A loop phenylalanine lies among several binder side chains at this site on TehB, a putative S-adenosyl-L-methionine-dependent methyltransferase from Pseudomonadota. The binder is a 120-residue nanobody. All structures and outcomes here are computed predictions, untested by experiment.

Target: MNKATYFNEKYGMTVTHSAVVATVEEHGVKPTTALDLGCGQGRNALYLALNGFDVTACDYNPSGVSQLADLAAHENLPMNTLTYDMNQAQIQGEYGLMVATVVFMFLQRERVPAILADMQAHTVSGGYNLIVSAMDTADYPCHMPFSFTFKENELREYYADWEMVEYREEIGSMHARDANGNPVQLKFVTMLARKP

Starting nanobody: QVQLQESGGGLVQPGGSLRLSCAASGSKQDFLWMGWYRQDPGKGRELVALINMWYFYQYAGSVKGRFTISRDNAKNTVYLEMSSLKPEDTAVYYCNAVKFKADNSFDMFWGQGTQVTVSS

Predicted complex (target, then binder):
């Protein structure tokens, strides 16, 4: 079974984000407690659970969280699920791995510093934060209607005291066209950082 | 494959109301957002309203206070309640849905459009 594609092939769900797969399979992060922030349908949470992580998956949308819980139970995958608004910056518990892919773009800009500090504070020593989010940069201005985007080097600066296992700011793989038929061109930051 | 079906357009007098609906089919994945754009002849499409999968919403300044967007994720359907309609709201309204693809890319889908005409 290919764990990164299992739920896509069986249920038509979005495949696991490649940065999450790389964290486990290329960077060798071993099973630990994991928090998936803004989990959606669970593309990352389900993959981590298949790989033996003790997963807590959370999202603001209670119906999405309920659907994920039902699917995990149907597949006999242990998983904790809860409704959580990331803008509150009130994570409960401590985790060896925190994942936030494609979720920061929907958070309140004024709350982002508190959210990142909260994530850092609730990561165990030697644990990891994995963040993937859209950017707004001078060479690739963001025209998508996101509430928040990272500027060049901004995420790196929040994690200046952490070990950068992986850090990239690059154009995403764009297969979308906007309302006028133009290719959507947008940078994303991908960061895997380890807490000292 | 994803298909978006709009309904609810039509002719209405100034000050009137309409309700647009858009049902998405062909995807088991949640949409990152759904919303409405509109297009005047000879112009590009402009955002009217959108609502994301977490039910956070935004509106164009010109419609704020008059239009209300909502969505039902279980039905993959987005609604636009339009009130206090003005002649400048006359346009083709397009349903838009976006879902996240593997890695850092998006699939964007568009309906065929529904005409809203506000005229005395």
């Amino acid at each position: 079974m290919n764990k990164a594609t299992y739920f896509n092939e069986k249920y038509g769900m979005t495949v696991t984000h490649s940065a999450v797969v790389a964290t486990v399979e290329e960077h060798g992060v071993k099973p630990t407690t994991a928090l998936d922030l803004g989990c959606g349908q669970g593309r990352n949470a389900l993959y981590l659970a298949l790989n033996g992580f003790d997963v807590t998956a959370c999202d603001y949308n209670p119906s999405g969280v309920s659907q994920l819980a039902d699917l995990a139970a149907h597949e006999n995958l242990p998983m904790n699920t809860l409704t959580y608004d990331m803008n509150q910056a009130q994570i409960q518990g401590e985790y060896g791995l925190m994942v936030a892919t494609v979720v920061f773009m929907f958070l309140q800009r004024e709350r982002v510093p508190a959210i990142l500090a909260d994530m850092q504070a609730h990561t165990v020593s030697g644990g990891y934060n994995l963040i993937v989010s859209a950017m707004d940069t001078a060479d690739y201005p963001c025209h998508m209607p996101f509430s928040f985007t990272f500027k060049e080097n901004e995420l790196r600066e929040y994690y200046a005291d952490w070990e950068m296992v992986e850090y990239r700011e690059e154009i995403g793989s764009m297969h979308a066209r906007d309302a006028n038929g133009n290719p959507v061109q947008l940078k994303f930051v991908t960061m895997l950082a380890r807490k000292p | 494959q994803v298909q978006l079906q709009e309904s609810g357009g039509g002719l209405v007098q100034p000050g009137g109301s309409l309700r647009l609906s858009c049902a998405a089919s062909g995807s088991k994945q949640d949409f990152l957002w759904m919303g409405w754009y509109r297009q005047d002849p000879g112009k590009g499409r402009e955002l009217v309203a959108l609502i994301n999968m977490w039910y956070f919403y935004q509106y164009a300044g010109s419609v704020k206070g008059r239009f209300t967007i909502s969505r039902d994720n279980a039905k993959n359907t987005v609604y636009l309640e339009m009130s206090s309609l003005k002649p400048e709201d006359t346009a083709v309204y397009y349903c838009n849905a976006v879902k996240f693809k593997a890695d850092n890319s998006f699939d964007m889908f568009w309906g065929q459009g529904t005409q809203v005409t506000v005229s005395s």

Numbering runs sequentially along each chain, not by an antibody scheme, and both chains have a Phe106. Each candidate is made from the incumbent, the best design so far, and compared with it.

## Candidate 1

Problem: Binder Phe56, in CDR2, rests against target Tyr60. Is predicted binding worse or better with p.Phe56Val?

Solution: Far better, and this becomes the incumbent. Val56 meets target Leu107, Gln108 and Ser147, while binder Asp30, Arg45 and Asn52 gain hydrogen bonds and Trp54 loses one. The smaller side chain may let the nanobody settle more favourably.

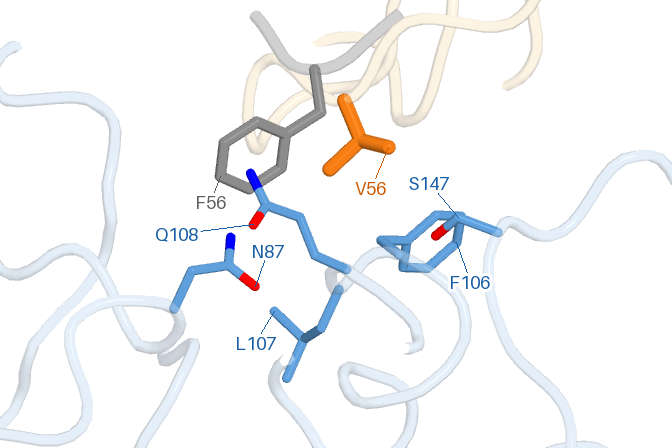
Mutation p.Phe56Val, with the old side chain (gray) overlaid on the new pose (orange), near target Leu107, Gln108 and Ser147 (blue). The close-ups each come from a single predicted structure, whose polar contacts are dashed; some don't hold up in repeat predictions, and the text doesn't count them.

## Candidate 2

Problem: Binder Trp33, in CDR1, touches target Phe106, Met144, Pro145 and Phe146. Is modelled binding preserved, improved or reduced following p.Trp33Leu?

Solution: Greatly reduced. Of those partners, leucine keeps only Phe106. It probably cannot span this hydrophobic surface as the broad indole does.

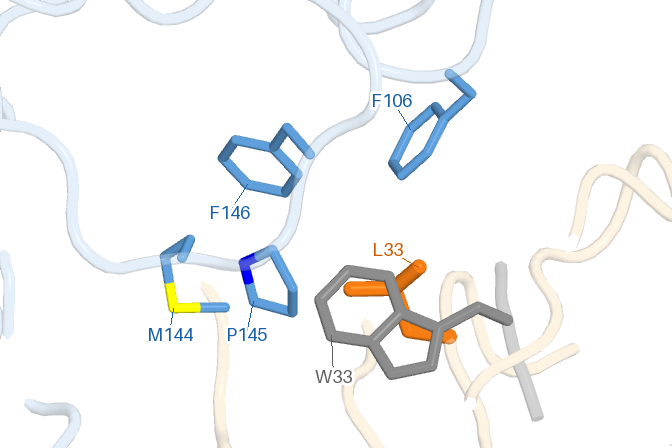
Mutation p.Trp33Leu beside target Phe106, Met144, Pro145 and Phe146.

## Candidate 3

Problem: Binder Met108, in CDR3, lies against target Asp178. Is complex formation predicted to be favoured or disfavoured by p.Met108Glu?

Solution: Strongly disfavoured. Glutamate only grazes target Ala176 and Arg177, and binder Arg45 loses its backbone hydrogen bond. Repulsion from target Asp178 is a plausible cause.

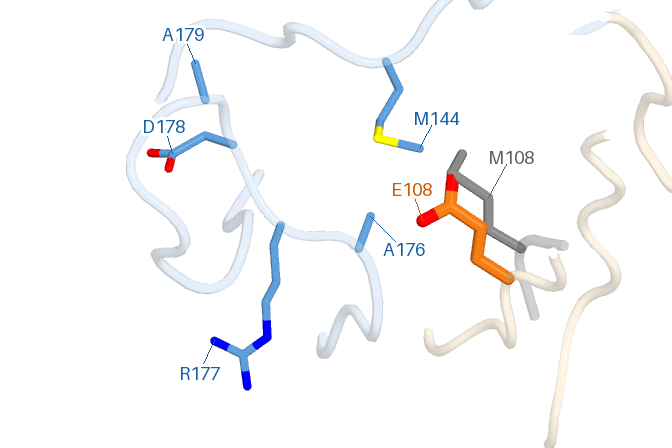
Mutation p.Met108Glu near target Ala176, Arg177 and Asp178.

## Candidate 4

Problem: Binder Asp30, in CDR1, hydrogen-bonds to target Asn61. Imagine a version differing only by p.Asp30Tyr. How would its affinity compare?

Solution: Predicted affinity is comparable, so the incumbent stays. Tyrosine lies against target Gly40, Asn61 and Gly64, perhaps making up for the lost hydrogen bond.

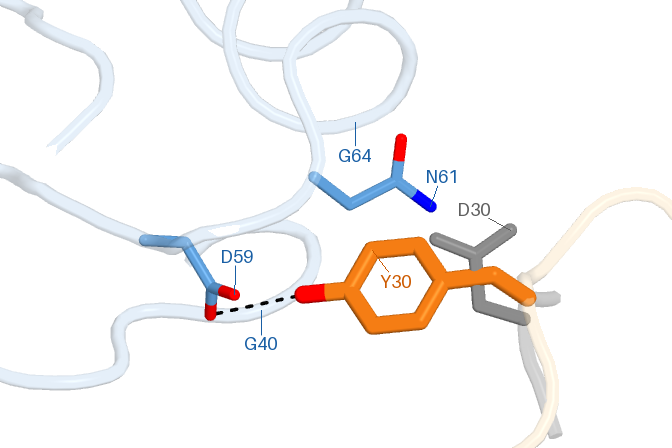
Mutation p.Asp30Tyr with target Gly40, Asn61 and Gly64.

## Candidate 5

Problem: In CDR3, binder Asn104 hydrogen-bonds to target His17 and touches Phe188, while binder Phe106 contacts target Val102, Phe146 and Met174. Is p.Asn104Trp + p.Phe106Gln likely to gain or lose affinity?

Solution: A large loss is predicted. Trp104 finds hydrophobic partners, but the His17 bond disappears, and Gln106 moves to target His175, Ala176 and Arg177. Losing either the polar bond or the aromatic packing could be responsible.

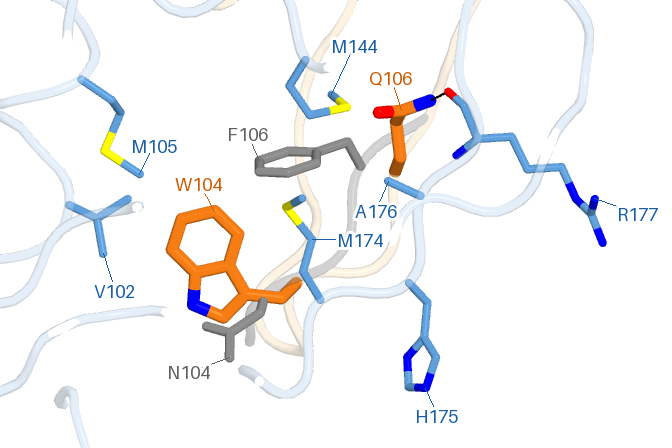
Mutations p.Asn104Trp + p.Phe106Gln, the old binder overlaid on the new pose, near target Val102, Met174 and His175.

## Candidate 6

Problem: Binder Gln29, in CDR1, touches target Gln41. Binder Asn52, in CDR2, touches target Phe106 and hydrogen-bonds to its backbone. Is predicted binding worse or better with p.Gln29Phe + p.Asn52Phe?

Solution: Far worse. Phe29 finds no lasting partner, Phe52 keeps the contact without the bond, and the nanobody shifts. Losing the amide at 52 may matter, though neither mutation is tested alone.

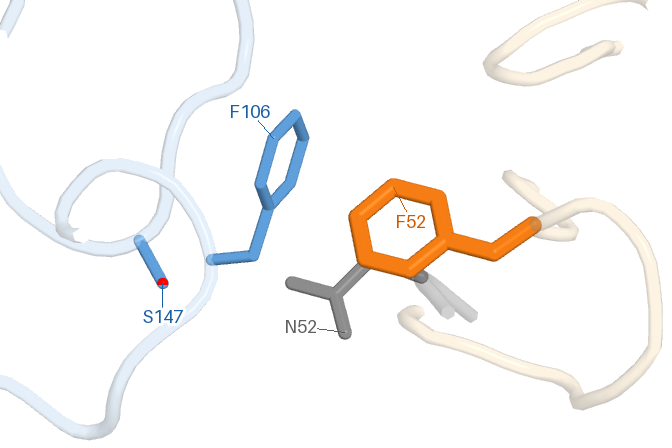
Mutation p.Asn52Phe beside target Phe106 and Ser147.

## Candidate 7

Problem: Binder Asp30 bonds to target Asn61, and binder Ser105, in CDR3, touches target His175. Is modelled binding preserved, improved or reduced following p.Asp30Thr + p.Ser105Trp?

Solution: Preserved, and the incumbent stays. Threonine keeps the hydrogen bond and tryptophan keeps the histidine contact. Position 30 apparently does not need a charge.

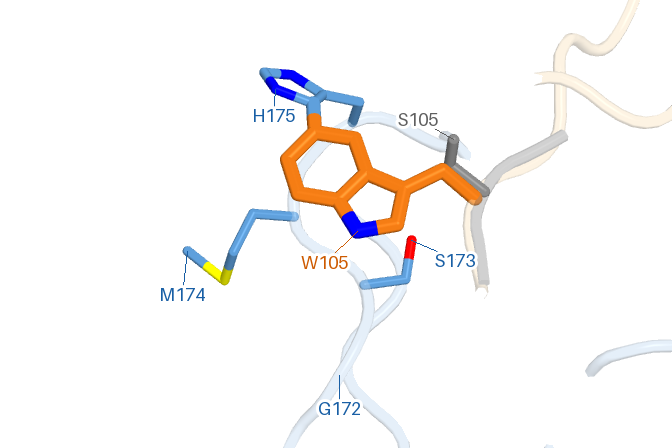
Mutation p.Ser105Trp near target Ser173, Met174 and His175.

## Candidate 8

Problem: Binder Ser105 and Met108 touch target His175 and Asp178, respectively. Is complex formation predicted to be favoured or disfavoured by p.Ser105Tyr + p.Met108His?

Solution: Neither, so the pair is not kept. Tyrosine lies along target Met174 and His175, and histidine hydrogen-bonds to the backbone of target Arg177. This suggests that glutamate's trouble at 108 is more specific than the loss of methionine.

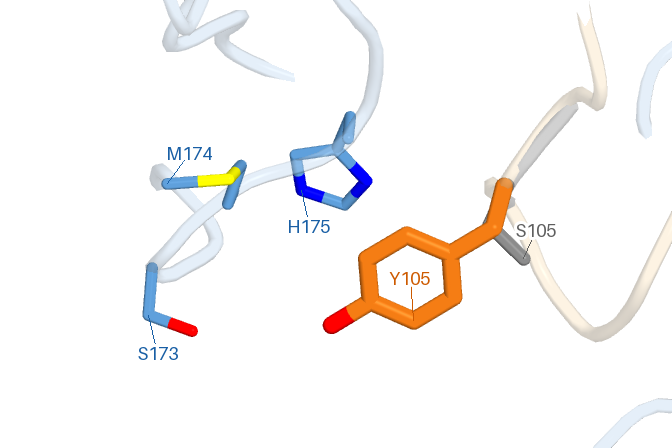
Mutation p.Ser105Tyr near target Ser173, Met174 and His175.

## Candidate 9

Problem: Binder Trp54, in CDR2, sits among target Gly38, Asp59, Tyr60, Asp85, Met86, Val103, Phe106 and Leu107. Imagine changing only p.Trp54Phe. How would affinity compare?

Solution: Predicted affinity is higher, making this the incumbent. Phenylalanine keeps the hydrophobic partners and leaves the glycine and aspartates, while binder Met53 now reaches target Phe106. The smaller ring seems to fit the pocket's nonpolar part better.

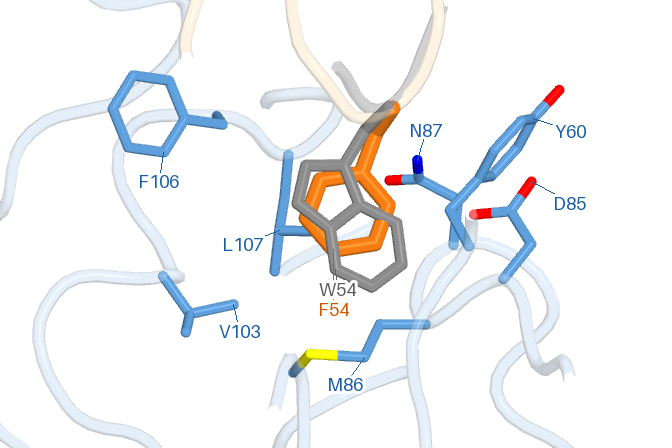
Mutation p.Trp54Phe among target Tyr60, Met86, Val103, Phe106 and Leu107.

## Candidate 10

Problem: Binder Lys101, in CDR3, only brushes target Thr14. Is p.Lys101Ile likely to gain or lose affinity?

Solution: Likely neither; predicted affinity holds and lysine stays. Isoleucine makes equally faint contact, so this side chain probably contributes little.

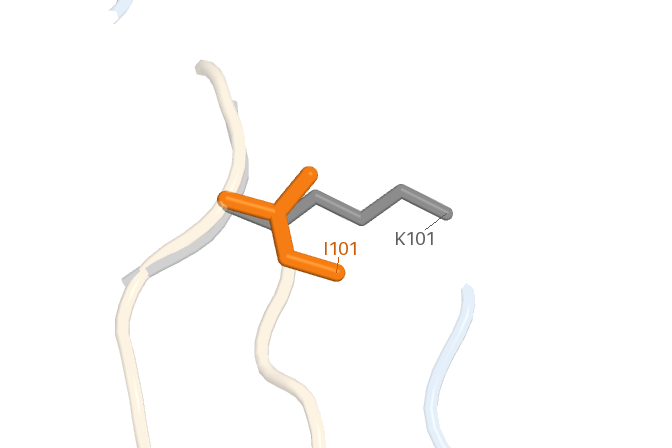
Mutation p.Lys101Ile, with no target residue near enough to draw.

## Candidate 11

Problem: Binder Gln58, in CDR2, touches target Pro145 and hydrogen-bonds to its backbone. Binder Phe100, in CDR3, contacts target Thr14, Arg43 and Val102. Is predicted binding worse or better with p.Gln58Ile + p.Phe100Asn?

Solution: Better, and both mutations join the incumbent. Ile58 rests on target Ser147, while Asn100 hydrogen-bonds to target Arg43 and still touches Val102. An amide oxygen may suit that arginine, but either mutation could supply the gain.

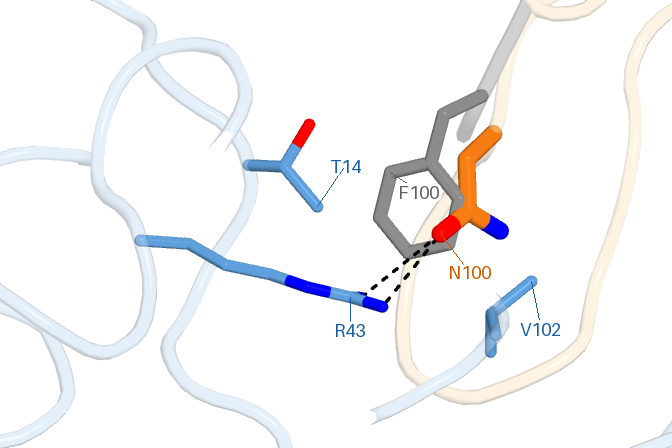
Mutation p.Phe100Asn with target Thr14, Arg43 and Val102.

## Candidate 12

Problem: Binder Met53, in CDR2, leans on target Phe106. Is modelled binding preserved, improved or reduced following p.Met53Ser?

Solution: Greatly reduced. Serine scarcely reaches target Tyr60 and Phe106, and binder Asn52 loses a hydrogen bond to target Ser147. Methionine probably both covers the ring and steadies the loop.

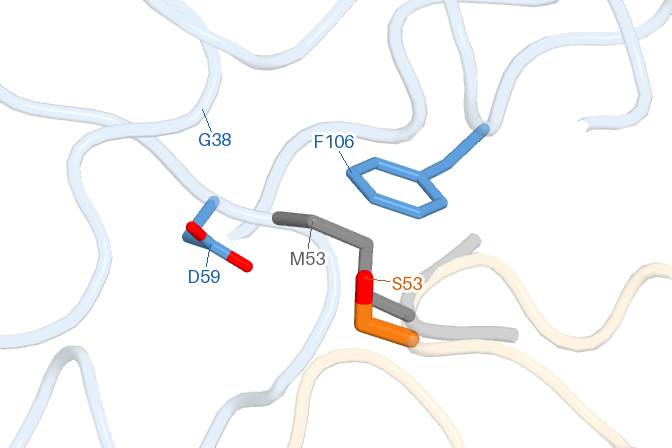
Mutation p.Met53Ser near target Gly38, Asp59 and Phe106.

## Candidate 13

Problem: In CDR1, binder Asp30 bonds to target Asn61, and binder Leu32 touches target Phe106. Is complex formation predicted to be favoured or disfavoured by p.Asp30Glu + p.Leu32Asn?

Solution: Strongly disfavoured. The nanobody cannot be placed reliably, so contacts offer no explanation. Tolerance of other residues at 30 casts suspicion on the loss of leucine, without proving it.

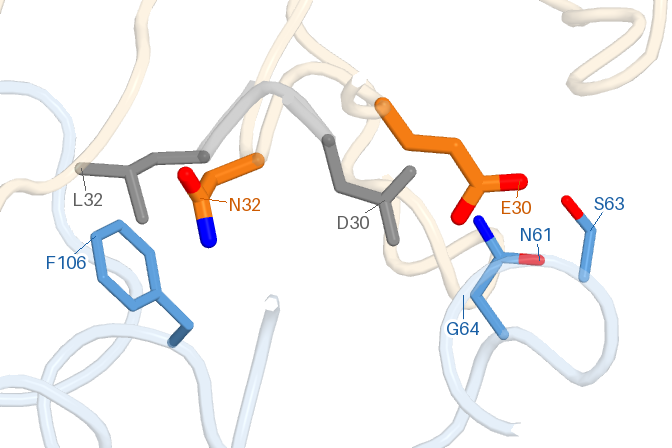
Mutations p.Asp30Glu + p.Leu32Asn, overlaid on the earlier pose, near target Asn61 and Phe106.

## Candidate 14

Problem: Binder Phe54 contacts target Tyr60, Met86, Val103, Phe106 and Leu107. Imagine the incumbent with only p.Phe54Trp. How would its affinity compare?

Solution: Predicted affinity is much lower. Tryptophan again reaches target Gly38 and Asp85, but binder Asn52 and Asn100 lose hydrogen bonds and Met53 leaves target Phe106. The bulkier ring may disturb the fit elsewhere.

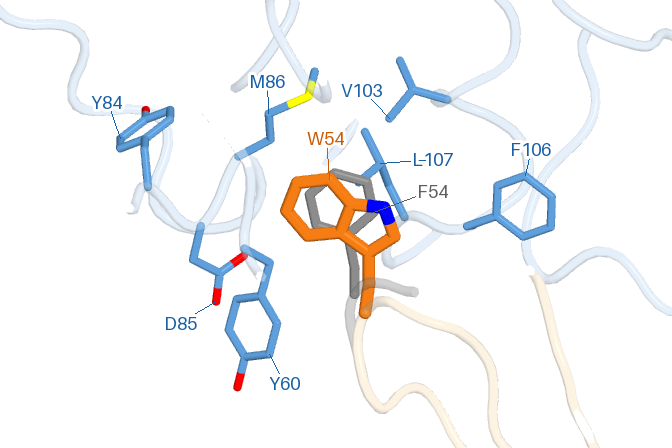
Mutation p.Phe54Trp among target Tyr60, Asp85, Met86 and Phe106.

## Candidate 15

Problem: Binder Leu50, in CDR2, rests on target Pro145. Is p.Leu50Val likely to gain or lose affinity?

Solution: Affinity is expected to hold, and leucine stays. Valine still touches the proline, and binder Ile58 gains contact with target Pro145 and Phe146, possibly compensating for the shorter side chain.

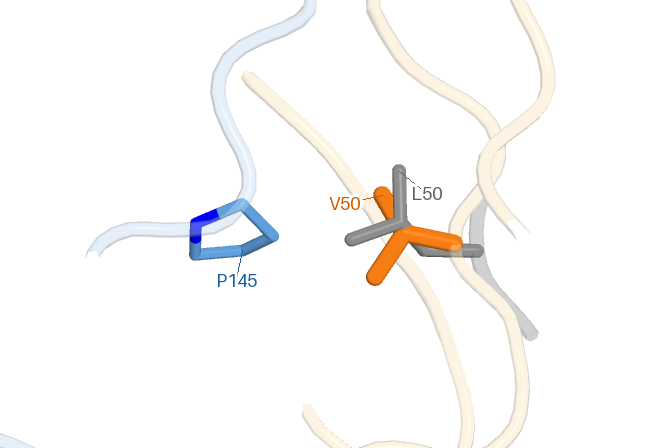
Mutation p.Leu50Val beside target Pro145.

## Candidate 16

Problem: Binder Lys101 now hydrogen-bonds through its backbone to target Arg43. Is predicted binding worse or better with p.Lys101Arg?

Solution: Neither, and the incumbent stands. Arginine only skims target Thr14 and Arg43. As with isoleucine, side-chain identity seems to matter little here.

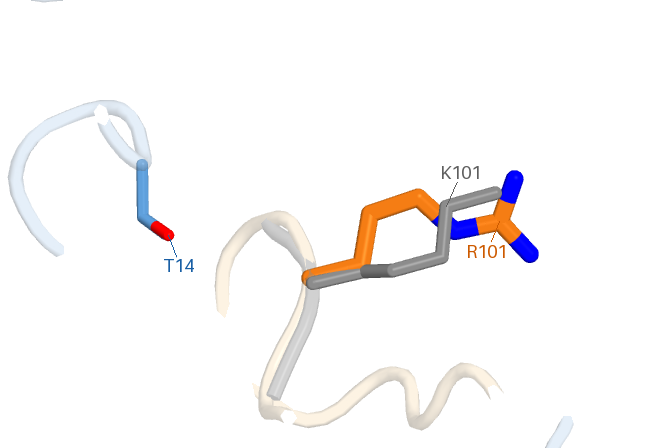
Mutation p.Lys101Arg near target Thr14.

## What the predictions favour

The best design is candidate 11, carrying p.Trp54Phe + p.Phe56Val + p.Gln58Ile + p.Phe100Asn. It is predicted to bind far better than the starting nanobody, with a confidently modelled interface.

Final sequence: QVQLQESGGGLVQPGGSLRLSCAASGSKQDFLWMGWYRQDPGKGRELVALINMFYVYIYAGSVKGRFTISRDNAKNTVYLEMSSLKPEDTAVYYCNAVKNKADNSFDMFWGQGTQVTVSS

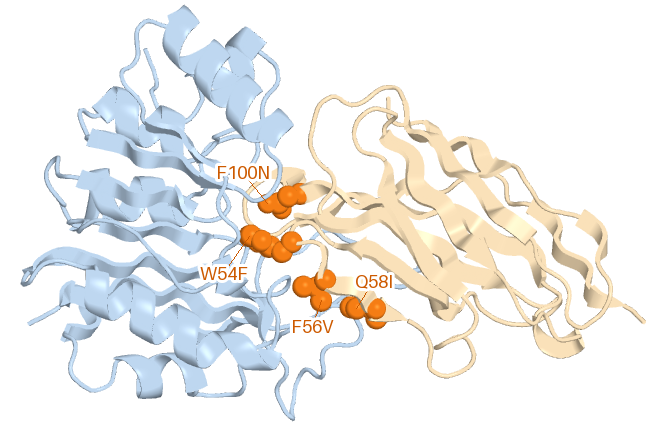
The final complex, with the target pale blue, the binder pale orange and the mutated side chains as orange spheres.

The predictions favour hydrophobic cover around target Phe106, supplied by binder Leu32, a broad Trp33, a long Met53 and Phe54. Size needs restraint, since phenylalanine beats tryptophan at 54 and valine beats phenylalanine at 56.

Around that core, the favoured design pairs binder Asn52, Asn100 and Asn104 with the target's Phe106 backbone, Arg43 and His17, respectively. It also has a nonpolar Ile58 and sets binder Phe106 against a hydrophobic patch. Evidence for these choices, and for Leu32, comes only from paired mutations.

Binder positions 30, 50, 101 and 105 tolerate some variation without predicted gain. The predictions argue against shrinking Trp33 or Met53, placing glutamate at 108 near target Asp178, and combining mutations that trade the interface's asparagines for bulky aromatic rings.